A tryptophan in a loop of the HNH endonuclease from Cytophagales was the most distinctive residue of the site, touched by every CDR of the starting nanobody. All structures and binding outcomes described here were computed, and none was measured experimentally.

Target sequence: MPIDLKLYHPKWSLISRLVRYRRAGNKCEWCGAPNGQVVARGTGRDAGTYMLSGGQVFDATNGKALGRRDNYVARAHVKIILTVAHLDQDPGHNRFHNLAALCQRCHLNYDRWDNYRRRFHKGQFSLAL

Starting nanobody: QVQLVESGGGLVRPGGSLRLSCAASGSTSSINVMGWYRQAPGKQRELVARISGVGFIAYADSVKGRFTISRDNAKNAVYLQMNSLKPEDTAVYYCNALDMGDGFTPYWGQGTQVTVSS

A model of the two together, with the target as the first chain:
């Protein structure tokens, strides 16, 4: 869905920075992936994980630390870029509990679900109100 | 499939405290965000608190400073310590868990009643 900046709070840039840097501590709030760092995304036996440059591996779904792995099978190396999602998809609803700083993978997964919900399951709950 | 079981609700006087517990069972390996919502009679269900699998927390403004959410990832359990309770906190409290494996599946508990009254 394209972003309509006219629907956003006038100080959205500041709100987004506060959520990403202060509240989230510069990490994805769902999986812990660190903003601005290049991580490996796993495949094969390492599918569903990401690895930091120091060799620490995490579950990409829940952020659980999985220890260090030798010979990590990487699908790609990606730079983590946090963006802030409105969990009810209303860009005018800027209470901090309606916002989440998410990496590209977590944000895409959320957007995919929200698109499905809006198309086929109108009236189902929102993550925030 | 995931089942959520809440406990800890009850009747308490204003200023009192309660601790809610919620345990997830079943196919829980992809559960990430867990939390608490509440619904008072005639009102919409609203967020109270949520906590991600990595420990990031959000609170509704009306409970911030009075309620504390915590989580035991090994048990897939979430807890809500509710202090300084007010009559406006009276509601059915629902546990919520989000399965984020392939897609996004919300699960809900049956609810536990919290009543704050003199």
């Amino acid at each position: 869905m394209p972003i309509d900046l006219k629907l956003y709070h006038p100080k959205w840039s500041l709100i987004s920075r506060l959520v990403r840097y202060r509240r989230a501590g510069n990490k994805c709030e769902w999986c812990g992936a660190p903003n601005g760092q290049v991580v490996a995304r796993g495949t094969g036996r390492d599918a569903g994980t990401y690895m930091l440059s120091g060799g620490q591996v995490f579950d990409a779904t829940n952020g659980k630390a999985l220890g260090r792995r030798d010979n990590y099978v990487a699908r790609a190396h990606v730079k983590i870029i946090l963006t802030v999602a409105h969990l009810d998809q209303d860009p005018g609803h800027n209470r901090f509990h309606n916002l989440a700083a998410l990496c590209q993978r977590c944000h895409l997964n959320y957007d995919r679900w929200d698109n499905y919900r809006r198309r086929f399951h109108k009236g189902q709950f929102s993550l925030a109100l | 499939q995931v089942q959520l079981v809440e406990s800890g609700g009850g009747l308490v006087r204003p200023g009192g405290s309660l601790r809610l517990s919620c345990a997830a069972s079943g196919s829980t390996s992809s559960i990430n965000v867990m939390g608490w919502y509440r619904q008072a009679p005639g009102k919409q269900r609203e967020l109270v608190a949520r906590i991600s699998g990595v420990g990031f927390i959000a609170y509704a403004d009306s409970v911030k400073g009075r309620f504390t959410i915590s989580r035991d990832n090994a048990k897939n359990a979430v807890y809500l310590q509710m202090n300084s309770l007010k009559p406006e906190d009276t509601a059915v409290y629902y546990c919520n868990a989000l399965d984020m494996g392939d897609g996004f599946t919300p699960y809900w508990g049956q609810g536990t009643q919290v009543t704050v009254s003199s």

Residues are numbered sequentially along each chain, not by an antibody scheme. Besides that tryptophan, Trp30, the site included target His97, a helix bearing Tyr110 and Trp113, and a C-terminal stretch containing Phe125 and Leu127.

## Variant 1: Phe56Trp

In the binder's CDR2, Phe56 lay against target Ala24 and Glu29. Predicted affinity fell sharply when it became tryptophan. No reliable binding mode emerged, possibly because the larger indole could not be accommodated there.

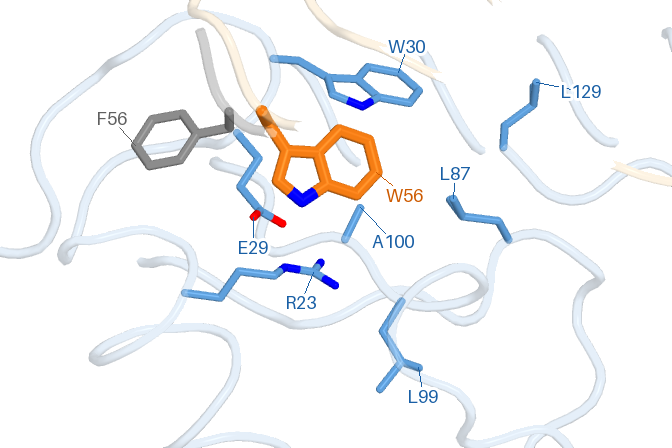
Phe56Trp near target Arg23, Glu29 and Trp30, with the old side chain in gray, the new one in orange and target residues in blue. In every panel, a dashed line is a polar contact in that particular model; a bond that most other predictions lack is treated as absent in the text.

## Variant 2: Val33Ile

Val33Ile added a carbon to a CDR1 side chain that touched target Trp30. The modelled interface improved greatly, and this variant became the incumbent, the best design so far. Ile33 retained the contact and may have filled the space beside the indole more completely. Elsewhere, the backbone of binder Ile31 gained a hydrogen bond to target Asn62, while some contacts of binder Asn32, Leu47 and Arg50 were lost.

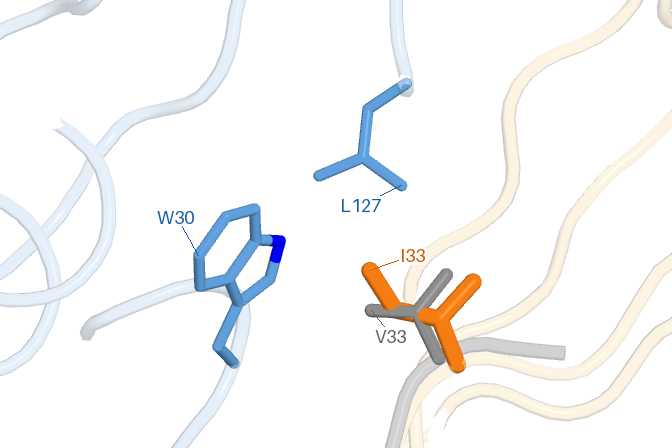
Val33Ile beside target Trp30 and Leu127.

## Variant 3: Pro106Glu

Pro106 in CDR3, which rested on target Phe125, was changed to glutamate. The mutation was predicted to be strongly deleterious in this background. The complex could not be modelled with confidence, leaving no contacts to explain the result.

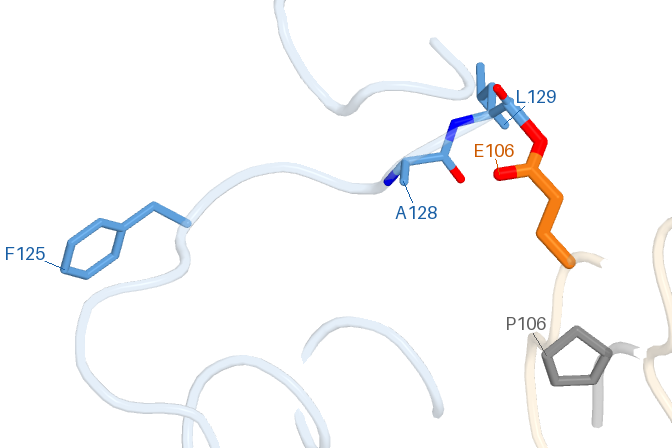
Pro106Glu with target Phe125, Ala128 and Leu129.

## Variant 4: Ile33Val, Ala58Asn and Met100Phe

Binder Ile33 and Met100, both against target Trp30, became valine and phenylalanine, while Ala58, against target His97, became asparagine. Predicted affinity decreased substantially. The nanobody shifted: Asn58 reached target Leu87 and hydrogen-bonded to the His97 backbone, Phe100 met target Trp30, Arg105 and Asn109, and CDR1 lost its contacts with target Asn62. The new interactions apparently did not compensate, although no single mutation could be blamed.

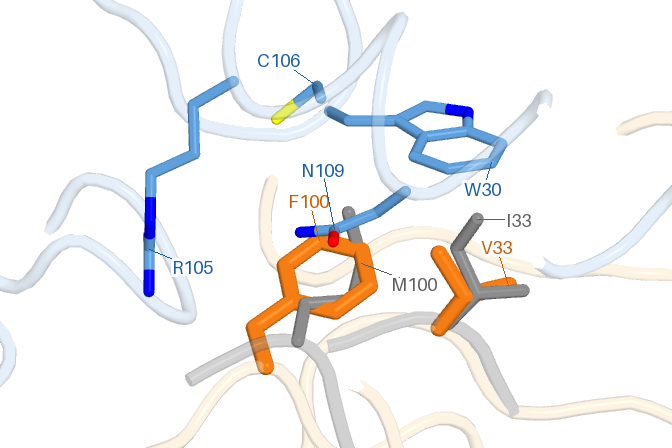
Met100Phe and Ile33Val near target Trp30, Arg105 and Asn109, with the old binder superimposed on the new pose.

## Variant 5: Phe56Ile, Ala58Val and Phe104Tyr

Phe56Ile and Ala58Val placed branched side chains in CDR2, where the old residues had touched target Ala24, Glu29 and His97. Phe104Tyr added a hydroxyl to a CDR3 ring lying among target Trp30, Asn109, Tyr110, Trp113 and Leu127. Predicted affinity rose, and all three mutations joined the incumbent.

Ile56 preserved its predecessor's contacts, and Val58 extended to target Arg23. Tyr104 lost Leu127 but kept the other partners, with a backbone hydrogen bond to Trp113. A closer fit of CDR2 was a plausible cause, but the contributions were not separated.

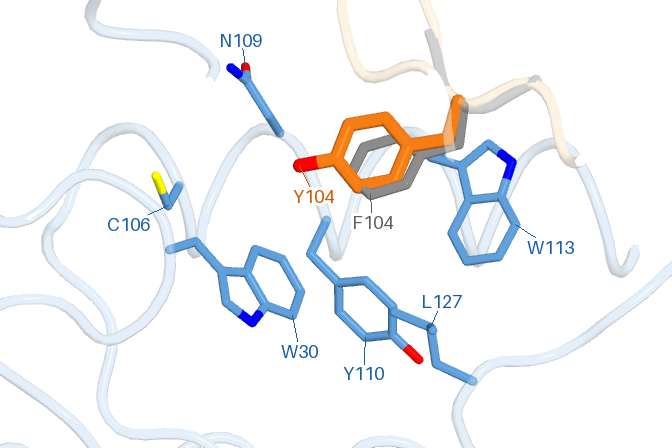
Phe104Tyr among target Trp30, Asn109, Tyr110 and Trp113.

## Variant 6: Met100Gln

Glutamine replaced binder Met100, a neighbour of target Trp30. The modelled interface deteriorated severely, and the nanobody found no dependable placement. Although similar in length, a polar amide probably suited the indole surface less well than the thioether of methionine.

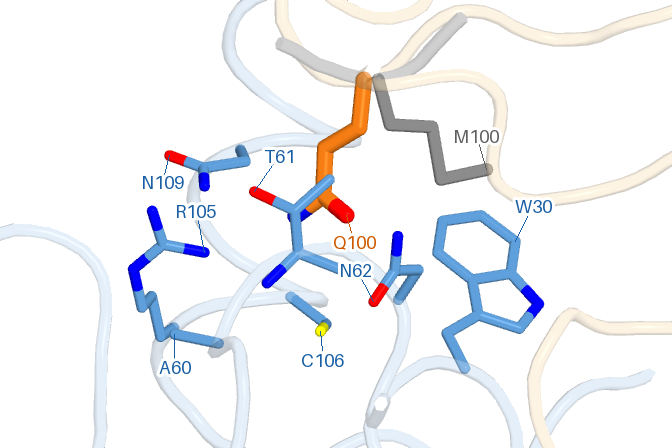
Met100Gln near target Trp30, Arg105 and Asn109.

## Variant 7: Arg50Tyr, Val54Gln and Tyr104Ile

This variant altered binder Arg50, hydrogen-bonded to the backbone of target His97; Val54, set against target Glu29, Trp30, Cys31 and Gly63; and Tyr104, between target Trp30 and the Trp113 helix. The combination was expected to reduce affinity greatly. With no credible complex, the effects of losing a charge, adding an amide and removing a ring could not be distinguished.

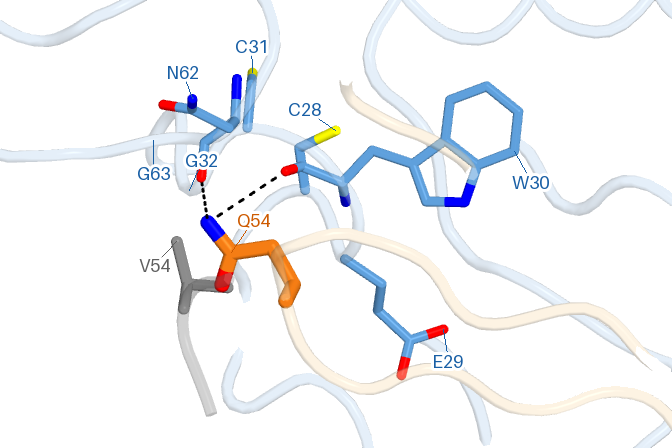
Val54Gln beside target Glu29, Trp30, Cys31 and Gly63.

## Variant 8: Arg50Tyr

Arg50Tyr was next made alone, replacing the side chain that bonded to the target His97 backbone. Predicted affinity again fell steeply, and the binding mode was uncertain. This mutation was therefore sufficient for a large loss, perhaps because a rigid phenol could not reproduce the reach and hydrogen bonding of arginine.

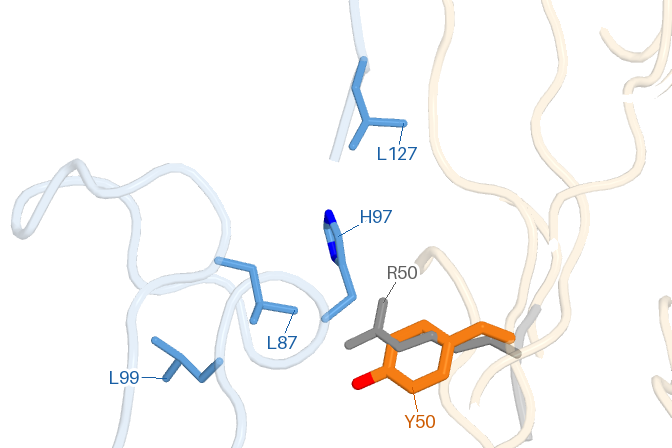
Arg50Tyr with target Leu87, His97, Leu99 and Leu127.

## Variant 9: Ser30Thr, Asn32Tyr and Leu98Val

Of the binder residues mutated here, Ser30 only grazed target Thr61 and Asn62, Asn32 hydrogen-bonded to the backbone of target Trp30 and Thr61, and Leu98 contacted target Phe125 and Leu127. Together the mutations were predicted to be highly deleterious, and no well-defined complex resulted. Loss of the asparagine's hydrogen bonds or the shorter reach of valine could have been responsible.

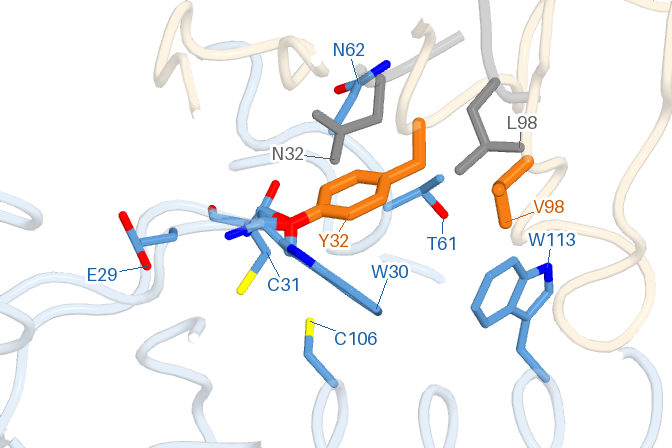
Asn32Tyr and Leu98Val with target Trp30, Thr61, Asn62 and Trp113.

## Variant 10: Leu98Phe

Leu98Phe put an aromatic ring where the binder's leucine had met target Phe125 and Leu127. A large decrease in predicted affinity followed, without a trustworthy pose. Since both side chains are hydrophobic, size or shape was the likelier problem.

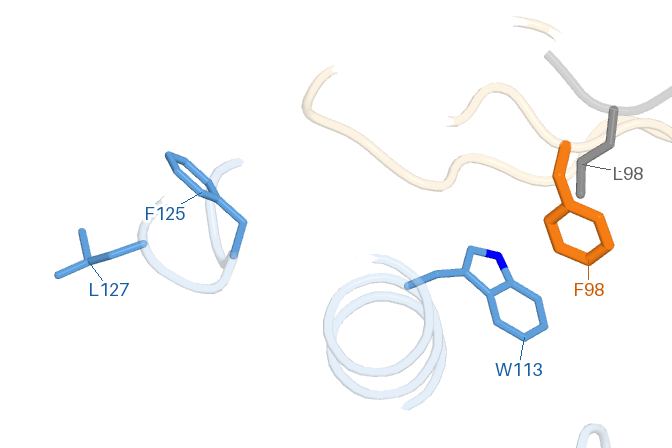
Leu98Phe near target Trp113, Phe125 and Leu127.

## Variant 11: Ile33Val, Tyr104Phe and Pro106Gly

Binder Ile33, against target Trp30 and Leu127, and Tyr104, against Trp30 and the Trp113 helix, reverted to their starting identities. Pro106, on target Phe125, became glycine. The modelled interface deteriorated, and the incumbent stood. Val33 no longer reached Leu127, Phe104 lost Trp30, and Gly106 made no persistent contact. Thinner hydrophobic packing offered a reasonable explanation for the set as a whole.

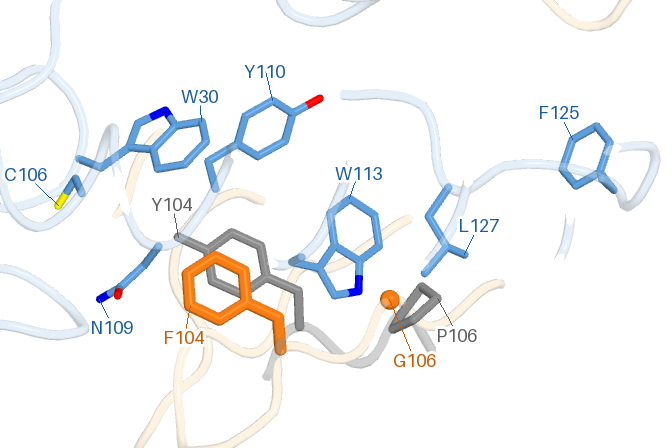
Tyr104Phe and Pro106Gly with target Trp30, Tyr110, Trp113 and Phe125.

## Variant 12: Tyr104Arg

Arginine was substituted for binder Tyr104, which touched target Trp30, Asn109, Tyr110 and Trp113. This was expected to reduce affinity markedly, and no convincing arrangement of the chains was found. The largely aromatic patch probably suited a ring better than a flexible, charged side chain.

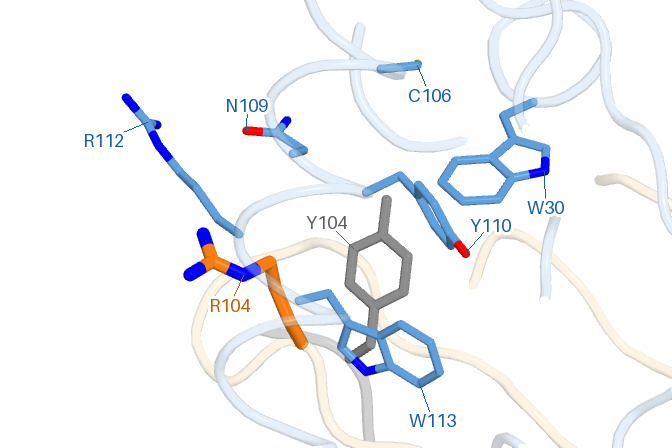
Tyr104Arg among target Trp30, Tyr110, Arg112 and Trp113.

## Variant 13: Ser30His, Ser52Arg and Tyr104Phe

Tyr104Phe, at the target's Trp113 helix, was combined with mutations of two binder serines. Ser30 was peripheral, whereas Ser52 touched target Trp30 and hydrogen-bonded to the Glu29 backbone. Predicted affinity fell far below that of the incumbent, and the pose was unresolved. Arginine may have been too bulky for position 52, although it was not tested alone.

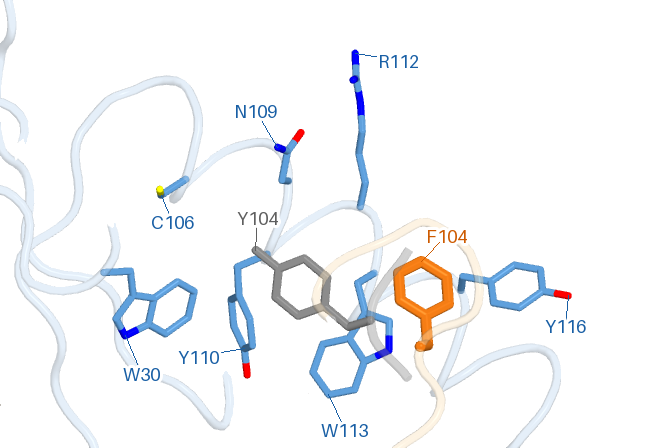
Tyr104Phe near target Trp30, Tyr110 and Trp113, with the variant superimposed on the earlier design's pose.

## Variant 14: Pro106Glu

Binder Pro106, still resting on target Phe125, was again mutated to glutamate, now alongside Ile56, Val58 and Tyr104. Predicted affinity increased, and the variant became the incumbent. Glu106 kept the Phe125 contact, formed a salt bridge with target Arg117, and hydrogen-bonded to the side chain and backbone of target Ser126. Binder Tyr37 also engaged Ser126, while Tyr37 and Trp108 left target Phe125 and Tyr104 left target Trp30.

The new polar interactions probably accounted for the gain. Only the mutations of variant 5 distinguished this design from variant 3, so the predicted effect of glutamate depended on one or more of them.

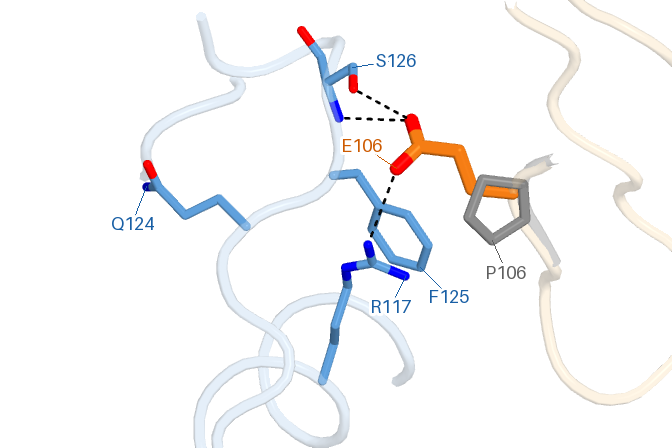
Pro106Glu with target Arg117, Gln124, Phe125 and Ser126.

## Variant 15: Ser52Val, Leu98Arg and Gly103Ala

These mutations affected binder Ser52, bonded to the target Glu29 backbone; Leu98, against target Phe125 and Leu127; and Gly103, in marginal contact with target Trp113. The modelled interface deteriorated drastically, leaving no reliable pose. Removing the serine hydroxyl and placing a charge against hydrophobic residues were both plausible causes, and a less flexible CDR3 could not be excluded.

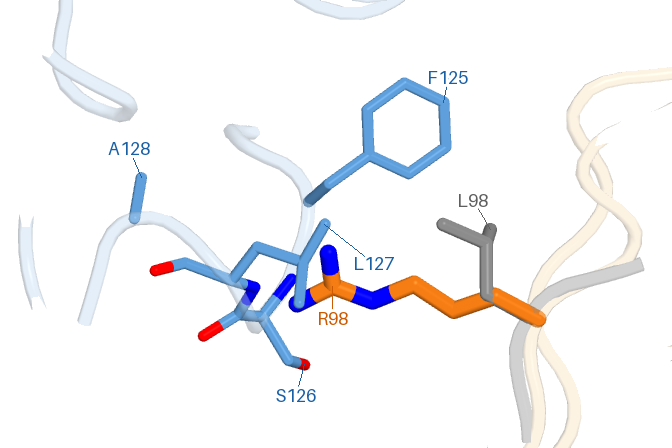
Leu98Arg near target Phe125, Ser126 and Leu127, with the variant superimposed on the earlier design's pose.

## The final design and the preferences of the site

Variant 14 was the best design overall. It carried Val33Ile, Phe56Ile, Ala58Val, Phe104Tyr and Pro106Glu, and its confidently modelled interface was much improved over that of the starting nanobody.

Final sequence: QVQLVESGGGLVRPGGSLRLSCAASGSTSSINIMGWYRQAPGKQRELVARISGVGIIVYADSVKGRFTISRDNAKNAVYLQMNSLKPEDTAVYYCNALDMGDGYTEYWGQGTQVTVSS

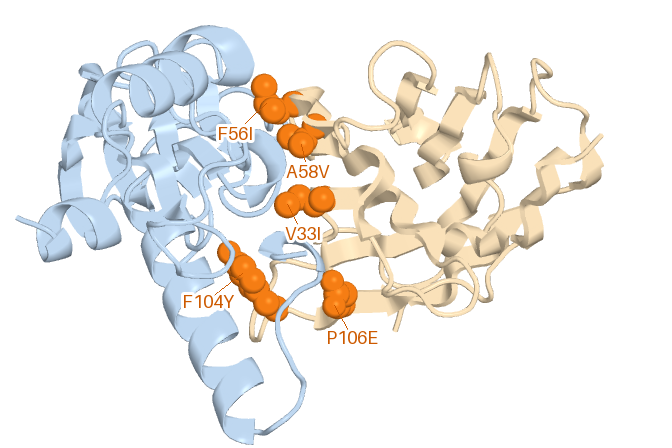
The final complex, with the target in pale blue, the binder in pale orange and side chains that differ from the start as orange spheres.

The predictions favored closely fitted hydrophobic side chains on the binder: Ile33, Val54 and Met100 around target Trp30, and Leu98 against target Phe125 and Leu127. They also favored, as a group, branched Ile56 and Val58 near target Arg23 and aromatic Tyr104 against the Trp113 helix. Polar anchoring came from binder Asn32, Arg50 and Ser52, each hydrogen-bonded to the target backbone, and from Glu106, which engaged target Arg117 and Ser126 but helped only once that group was present.

The substitutions to avoid, on the evidence of single mutations, were larger rings at binder positions 56 and 98, tyrosine at 50, glutamine at 100 and arginine at 104. Replacing Asn32 or Ser52 also appeared unfavorable, though these were changed only in combinations. Overall, the predictions favored modest adjustments in hydrophobic shape that left the hydrogen bonds to the target backbone largely in place.